# An antibody Fv against tryptophan synthase subunit alpha

The surface this antibody covers on its target, a sequence from Providencia tryptophan synthase subunit alpha, joins an N-terminal strand to a neighbouring helix. The strand offers backbone hydrogen bonds, and hydrophobic side chains lie between the two.

Target sequence: MKITYRHEENQDIIELAYTILEKDNLRYALESVTRKADVEIKTYGFIFKRTIIIGQPDQIQIAGKALARRYSH

Starting Fv: VH: QVQLVQSGAEVKKPGASVKVSCKGSGYTFTGYGIHWVRQAPGQRLEWIGEIDLYREGFKYNQKFKGRVTLTVDISASTAYMELSSLRSEDTAVYYCARTHLPYSDDGGMGIWGQGTLVTVSS VL: DVVMTQSPLSLPVTPGEPASISCRSSQSVLNSNGKNYLNWYLQKPGQSPQLLIYGASNRASGVPDRFSGSGSGTDFTLKISRVEAEDVGVYYCMQSFGRQSTFGQGTKVEIK

This is the structural model for those sequences.
Amino acid sequence: MKITYRHEENQDIIELAYTILEKDNLRYALESVTRKADVEIKTYGFIFKRTIIIGQPDQIQIAGKALARRYSH
Amino acid sequence: QVQLVQSGAEVKKPGASVKVSCKGSGYTFTGYGIHWVRQAPGQRLEWIGEIDLYREGFKYNQKFKGRVTLTVDISASTAYMELSSLRSEDTAVYYCARTHLPYSDDGGMGIWGQGTLVTVSS
Amino acid sequence: DVVMTQSPLSLPVTPGEPASISCRSSQSVLNSNGKNYLNWYLQKPGQSPQLLIYGASNRASGVPDRFSGSGSGTDFTLKISRVEAEDVGVYYCMQSFGRQSTFGQGTKVEIK
Repeated sequence: MKITYRHEENQDIIELAYTILEKDNLRYALESVTRKADVEIKTYGFIFKRTIIIGQPDQIQIAGKALARRYSH
Repeated sequence: QVQLVQSGAEVKKPGASVKVSCKGSGYTFTGYGIHWVRQAPGQRLEWIGEIDLYREGFKYNQKFKGRVTLTVDISASTAYMELSSLRSEDTAVYYCARTHLPYSDDGGMGIWGQGTLVTVSS
Repeated sequence: DVVMTQSPLSLPVTPGEPASISCRSSQSVLNSNGKNYLNWYLQKPGQSPQLLIYGASNRASGVPDRFSGSGSGTDFTLKISRVEAEDVGVYYCMQSFGRQSTFGQGTKVEIK
């Protein structure tokens, strides 16, 4: 799995690039993100998945902490 | 043996981007944070940012806002730092460093890569 | 930003003598959990930095006991009880408490 953090003009982005075999490993982490941060989450692909988490810088910092804290569940 | 091995030296023109890799070995990659630090010739160490997959998530130095992208590839045990819109003042040795302690935010940077010289010149 | 100020910036030493380096932060780096988010590094000539002290006073693995750290909040000290020739280089303090981590200016330790 690849995890990318970048800053765009008016928003920050976390991108997760992973395979369908890793989907269940992320479920708890993504649930924690949606509970703790005001962010938009979009998922693309089938076998090779990308999940894009988009929001304001402060919300993306909260999302990043929630994702890291819950990643290994 | 715990190691961080960085990609080789790079020469870039102003306005280009550079991507430095940092491959970890000899430890559980996801248990530790990865920091990026640079040092311009004759200057102090300057912290760029960190990815901590367990605890701190993502942090970066506001000086690099809009220009820095941090990536970790867990399956390859490799971290990347990409710096865009390069300027001559970005000429520096770039280091990756692993946290000293696993699953912790107060252990400092205990393992360092060998450094990658990035030269930005016209 | 938390500004880290080291003193002195240059420290000529004689082998066998003690040495002391001061580090001050513009804001407290003491967390409510009682931990100081303050680290010390040594960069020997031509080498990558190496961790000496974390949490203000804890020696990293393999660091000789002649190195000690002390202080809390805003004022910190690194002491070398008996300087050896291999201790030459630039010493940095760093805080990791704030929103972003910051280094001091560095203290160049060299043999007289």

Every structure and binding effect described here is computed, and none is measured. HC and LC mark the antibody's heavy and light chains, each numbered sequentially rather than by an antibody scheme.

At the outset, framework residues HC Leu70, Val72 and Ile74 pair their backbones with target Tyr5, Ile3 and Met1. In CDR-H2, HC Phe58 rests against target Ile3, Tyr5, Ile14 and Gly64. Each variant is compared with the parent sequence, meaning the best design so far.

## CDR-H2 and the target helix

If HC L53E and E56Y were made, would binding to the target suffer?

Result: Yes, predicted binding suffers severely. In the parent sequence, HC Leu53 grazes target Ile3, Ala68 and Tyr71, and HC Glu56 grazes target Lys65. The variant cannot be placed reliably. A charge beside that nonpolar patch is a plausible cause, although the tyrosine may contribute.

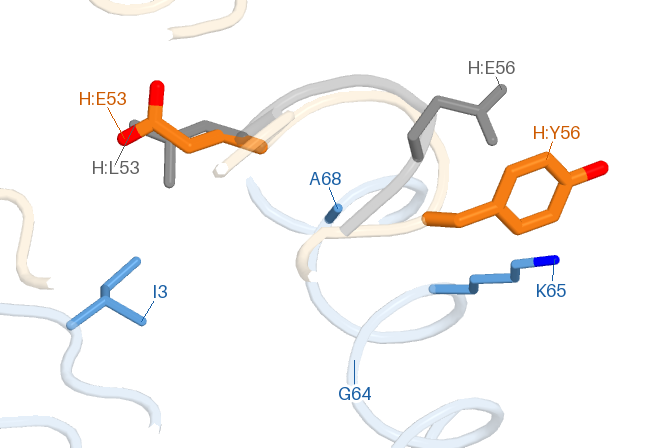
HC L53E and E56Y are overlaid on the parent pose near target Ile3, Gly64, Lys65 and Ala68, with old side chains gray, new ones orange and target residues blue. These views use one predicted model apiece and draw its polar contacts as dashes; the text goes by what most predictions agree on, which may be fewer bonds.

Would you expect HC E56D to destabilise the complex?

Result: No, its stability likely stays about the same. The shorter acid loses a faint contact with target Lys65, while HC Tyr60 and Lys65 gain hydrogen bonds to target Asp12 and the Glu9 backbone. The edit is not kept.

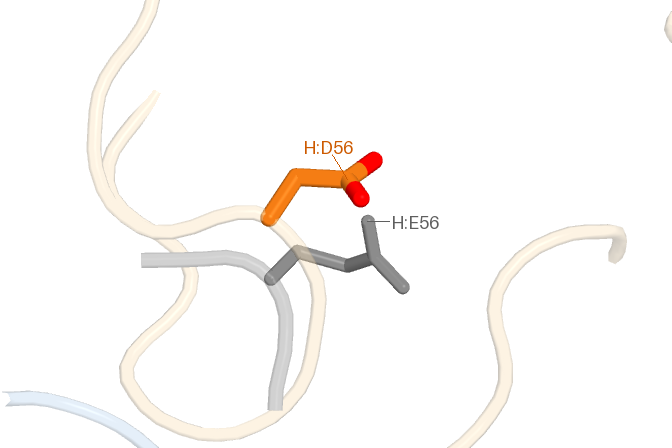
HC E56D appears with no target residue near enough to draw.

How would HC G57V with F58I change the interaction?

Result: It is predicted to weaken greatly, and no dependable pose emerges. HC Gly57 lies close to target Gly64, Lys65 and Ala68, so valine may crowd the helix. Isoleucine, meanwhile, may be unable to span the surface that the HC Phe58 ring covers.

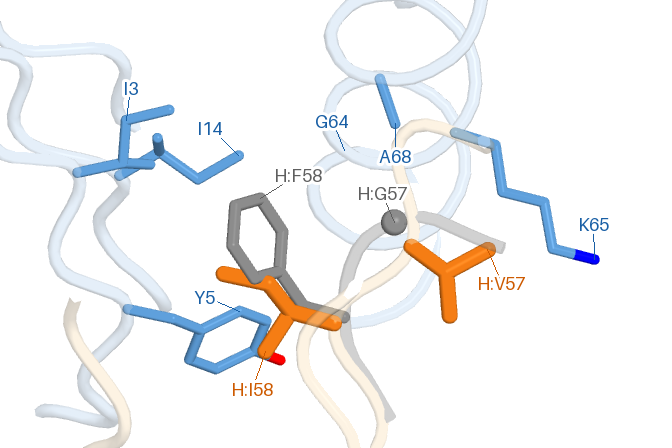
HC G57V and F58I are overlaid on the parent pose by target Ile3, Tyr5, Ile14 and Gly64.

If HC L53V were made alone, would binding suffer?

Result: Yes, modelled binding suffers, and the pose becomes uncertain. Valine is still hydrophobic, but it is shorter and branches nearer the backbone. Leucine's reach toward target Ile3, Ala68 and Tyr71 may therefore matter, however light the contact.

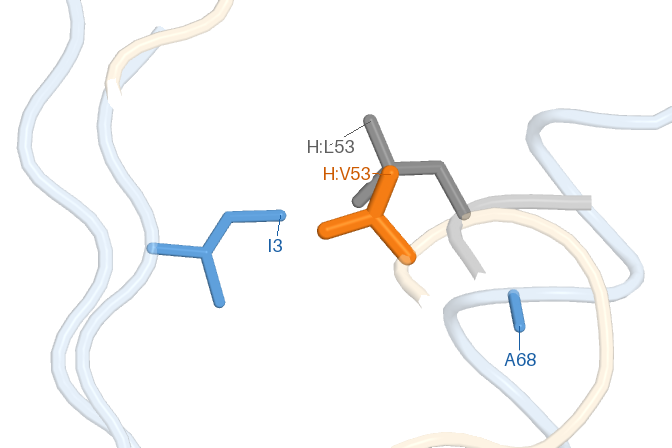
HC L53V is shown beside target Ile3 and Ala68.

Would you expect HC Y54N with E56N to destabilise the complex?

Result: No, the complex is likely stabilised, and both edits enter the parent sequence. HC position 54 trades a backbone hydrogen bond with target Arg69 for glancing contacts with target Ala68, Arg69 and Ser72, while HC Asn56 still skims target Lys65. Elsewhere, HC Leu53 settles against target Ile3, and HC Tyr60 hydrogen-bonds to target Asp12. The smaller side chains may let the loop seat better, though neither edit can be credited alone.

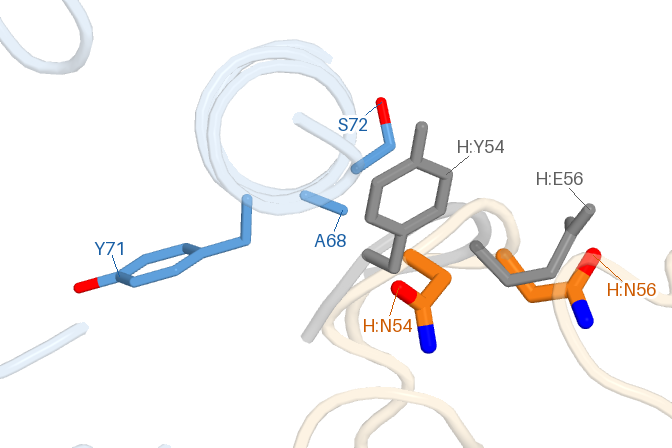
HC Y54N and E56N are shown with target Ala68, Tyr71 and Ser72.

## Between strand and helix

How would HC G57D with F58Y change the interaction?

Result: It is expected to weaken sharply. With no trustworthy pose, we can only infer why. Aspartate adds bulk and charge where glycine approaches the target helix, and tyrosine brings a hydroxyl to a largely nonpolar site.

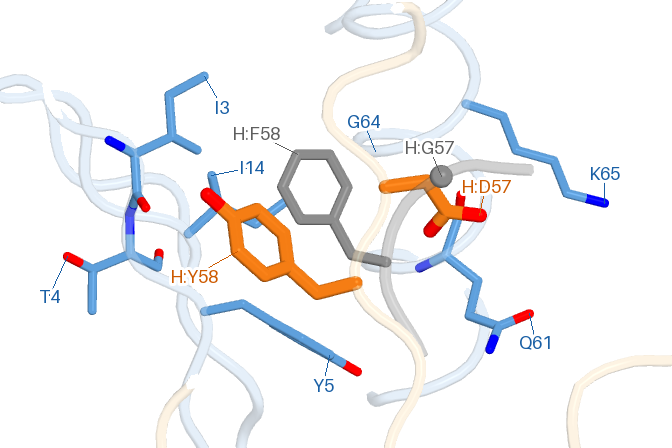
HC G57D and F58Y are overlaid on the parent pose near target Ile3, Tyr5, Gln61 and Gly64.

If HC F58Y were paired with N56D instead, would binding suffer?

Result: Yes, computed binding suffers badly. HC Asp56 moves against target Lys65, but HC Tyr58 holds only target Tyr5, giving up Ile3, Ile14 and Gly64. HC Leu53 also loses its hold on target Ile3. Bringing opposite charges together apparently cannot repay the lost hydrophobic packing.

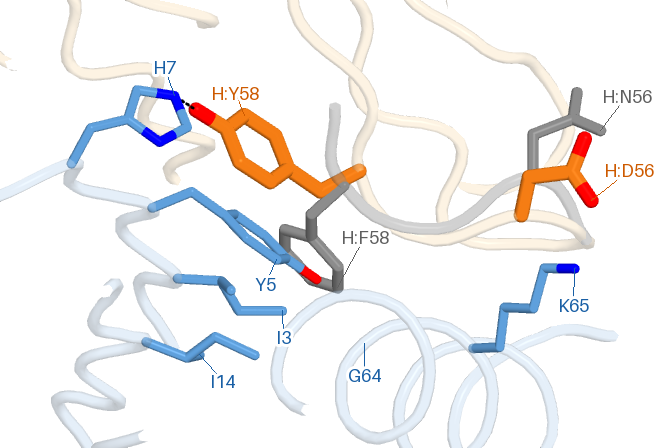
HC N56D and F58Y are shown with target Ile3, Tyr5, Ile14 and Lys65.

Would you expect HC F58H with LC R99P, in CDR-L3, to destabilise the complex?

Result: Yes, it is likely destabilised. The more polar HC His58 meets target Tyr5 and His7, leaving the rest of phenylalanine's site. Proline removes LC Arg99's salt bridge to target Asp12 and its contact with target Pro57, and HC Tyr60 loses hydrogen bonds to target His7 and Asp12. Either edit could be responsible.

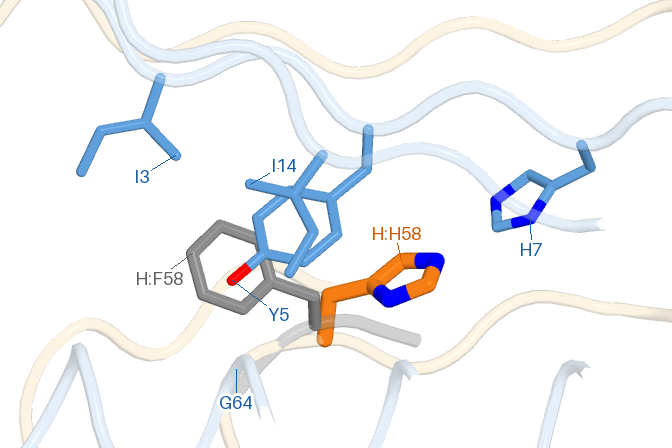
HC F58H is shown among target Ile3, Tyr5, His7, Ile14 and Gly64.

How would HC G57V with F58I change the interaction now that the parent sequence carries HC Asn54 and Asn56?

Result: Once again, the prediction is a much weaker interaction with no reliable placement. The neighbouring asparagines do not seem to compensate for losing the glycine and the aromatic ring together.

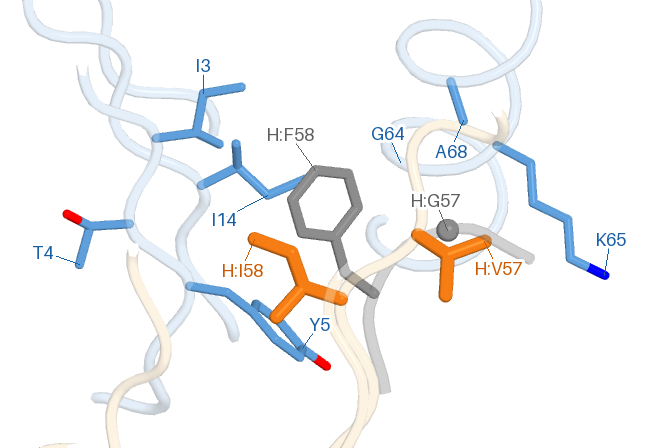
HC G57V and F58I are overlaid on the parent pose beside target Ile3, Tyr5, Gly64 and Ala68.

## The start of CDR-H2

If HC D52G were made, would binding suffer?

Result: No, predicted binding actually improves, and the edit is carried forward. The aspartate only brushes target Ala68, and glycine makes no lasting contact. Its neighbours gain, however: HC Ile51 now presses against target Ile3, and HC Leu53 against target Ala68. Removing a charge, or freeing the backbone, probably lets them approach more closely.

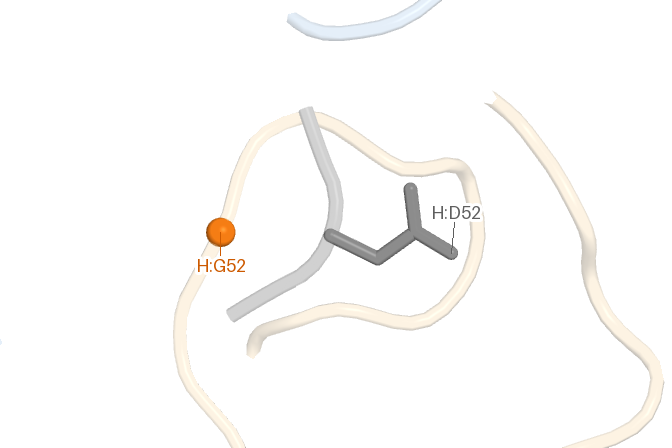
HC D52G appears without target residues, as none is close enough.

Would you expect HC E50R with K59Q to destabilise the complex?

Result: Yes, the complex is likely less stable. HC Arg50 grazes target Tyr5 just as glutamate does, while HC Gln59 keeps lysine's contact with target Gln61 and adds a hydrogen bond. The HC Leu53 backbone even gains a bond to target Ser72. The contacts do not explain this loss.

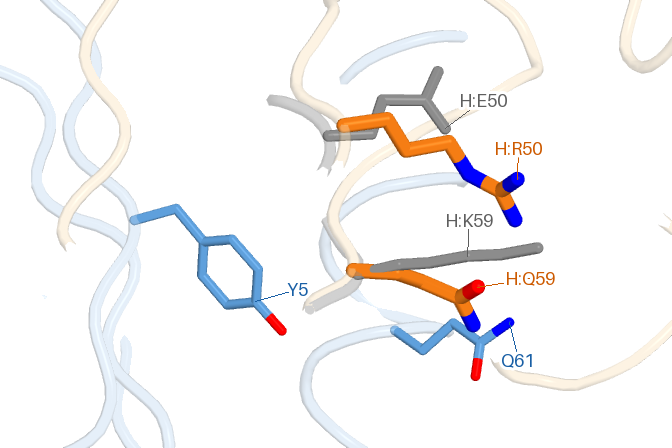
HC E50R and K59Q are shown with target Tyr5 and Gln61.

## CDR-H2 and the CDR3 loops

How would HC I51L with Y103N, in CDR-H3, change the interaction?

Result: It is computed to weaken. HC Ile51 lies snugly along target Ile3, Thr4 and Tyr5, whereas leucine only skims that strand, and HC Leu53 loosens too. HC Asn103 retains little of tyrosine's contact with target Ser72. Isoleucine's branching may suit the strand, but the two effects cannot be separated.

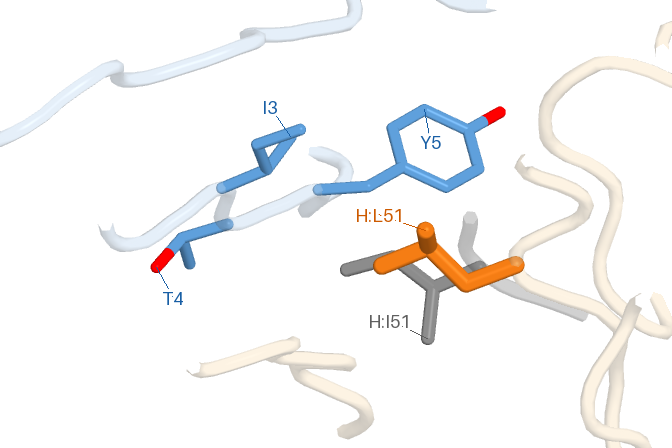
HC I51L is shown alongside target Ile3, Thr4 and Tyr5.

If HC F58Y and LC R99Y were made, would binding suffer?

Result: Yes, binding is predicted to suffer. This time HC Tyr58 keeps phenylalanine's contacts, including a backbone hydrogen bond to target Tyr5. LC Tyr99 rests on target Pro57, replacing arginine's faint contacts with target Asp58 and Gln61. The contacts offer no clear cause, though burying a hydroxyl or removing a charge near an acid could cost something.

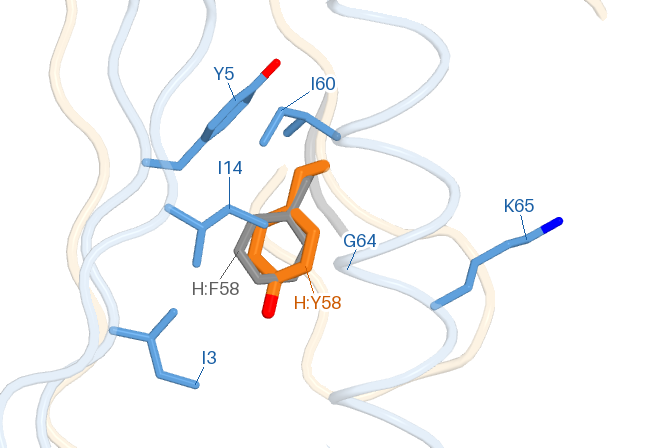
HC F58Y is shown with target Ile3, Tyr5, Ile14, Ile60 and Gly64.

Would you expect HC F58I with Y103H to destabilise the complex?

Result: Yes, it is likely destabilised by a wide margin. HC Ile58 reaches only target Tyr5, HC His103 loses tyrosine's contact with target Ser72, and packing on target Met1, Lys2 and Ile3 slips elsewhere. The phenyl ring may help position the wider interface.

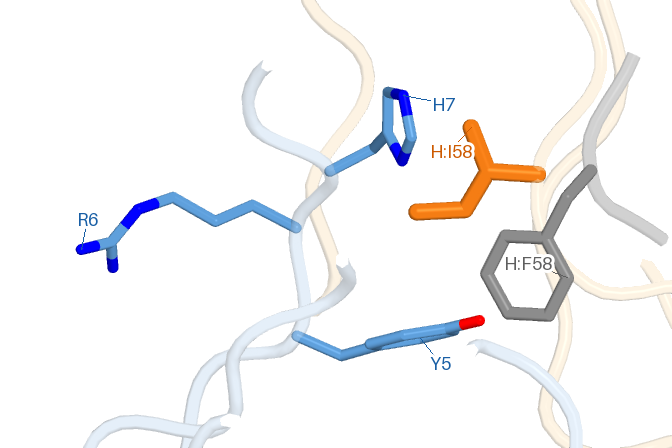
HC F58I is shown near target Tyr5, Arg6 and His7, with the parent binder overlaid on the new pose.

How would HC N56D with Y103H change the interaction?

Result: It is predicted to strengthen, and both edits are kept. HC His103 preserves the contact with target Ser72, HC Asp56 gives up a slight touch on target Lys65, and LC Arg99 closes on target Asp58. These small shifts do not reveal which edit helps. Each appears in an earlier losing variant that also replaces HC Phe58, which suggests that replacing it drives those losses.

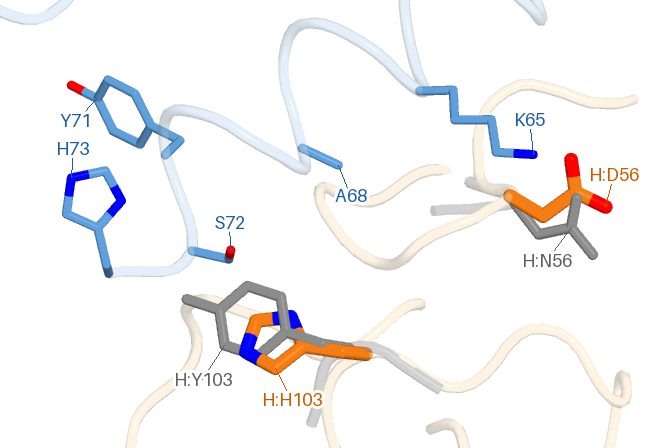
HC N56D and Y103H are shown with target Lys65, Ala68, Tyr71, Ser72 and His73.

If HC E50F and K59F were made, would binding suffer?

Result: Yes, modelled binding suffers heavily. HC Phe59 leans on target Gln61, but both positions lose their light contact with target Tyr5. HC Ile51 loses its packing along the strand, and HC Arg55 comes near the like-charged target Arg69. The bulky rings may be displacing the loop.

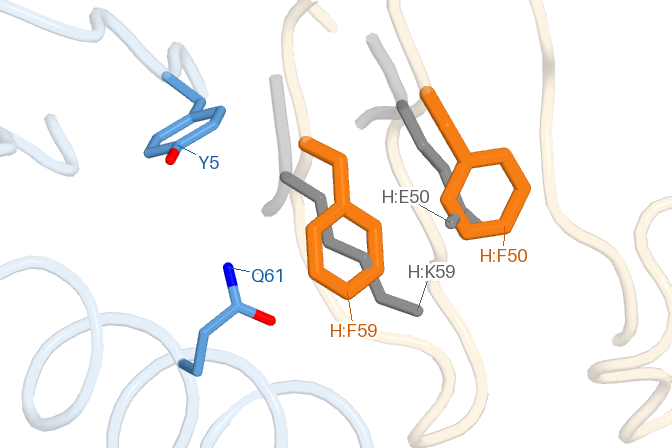
HC E50F and K59F are shown beside target Tyr5 and Gln61.

Would you expect HC F58L with H103N to destabilise the complex?

Result: Yes, it is likely much less stable. HC Leu58 still meets target Tyr5, Ile14 and Gly64, but loses target Ile3 and the backbone hydrogen bond. HC Asn103 lets go of target Ser72, and HC Ile51 and Leu53 shed some packing. Hydrophobicity alone seems insufficient at HC position 58, though the asparagine may share the blame.

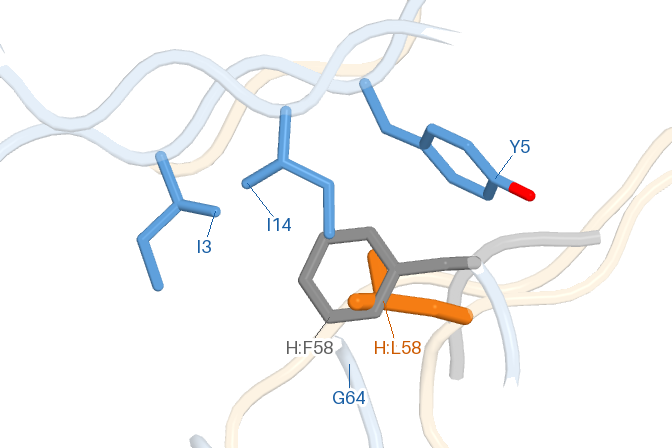
HC F58L is shown among target Ile3, Tyr5, Ile14 and Gly64.

## The whole interface

The best design carries HC D52G, Y54N, E56D (by way of asparagine) and Y103H. It is predicted to bind far better than the start, and its interface is modelled with confidence.

Final Fv: VH: QVQLVQSGAEVKKPGASVKVSCKGSGYTFTGYGIHWVRQAPGQRLEWIGEIGLNRDGFKYNQKFKGRVTLTVDISASTAYMELSSLRSEDTAVYYCARTHLPHSDDGGMGIWGQGTLVTVSS VL: DVVMTQSPLSLPVTPGEPASISCRSSQSVLNSNGKNYLNWYLQKPGQSPQLLIYGASNRASGVPDRFSGSGSGTDFTLKISRVEAEDVGVYYCMQSFGRQSTFGQGTKVEIK

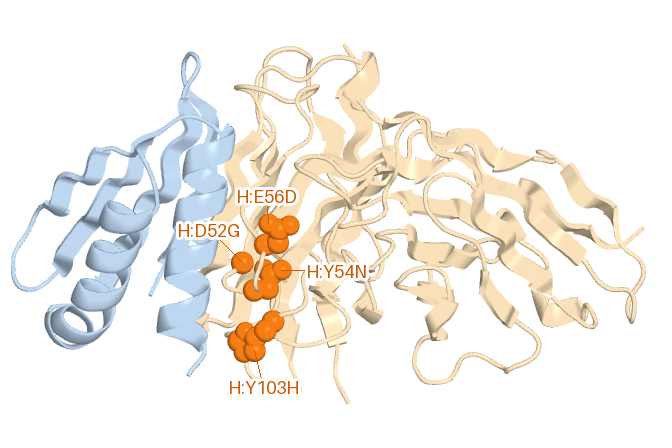
The final complex shows the target in pale blue, the binder in pale orange and side chains changed from the start as orange spheres.

What, then, does this target want? The predictions favor an extended heavy-chain surface. HC Leu70, Val72 and Ile74 pair with the target strand, and HC Tyr60 hydrogen-bonds to target His7 and Asp12, although no variant edits these positions. The hydrophobic centre is HC Ile51 along the strand, HC Leu53 against target Ile3, Leu67, Ala68 and Tyr71, and HC Phe58 bridging strand and helix. Every variant replacing that phenylalanine fares worse, though each has a second edit.

Around this centre, the predictions favor glycine at HC 52 and, less directly, glycine at HC 57 and small polar residues at HC 54 and 56. At the rim, the preferred design sets HC His103 by target Ser72 and LC Arg99 by target Asp58. The predictions argue against shortening or charging HC Leu53, adding bulk at HC 57, exchanging the phenyl ring at HC 58 for a polar ring or an aliphatic chain, and replacing HC Glu50 and Lys59 together.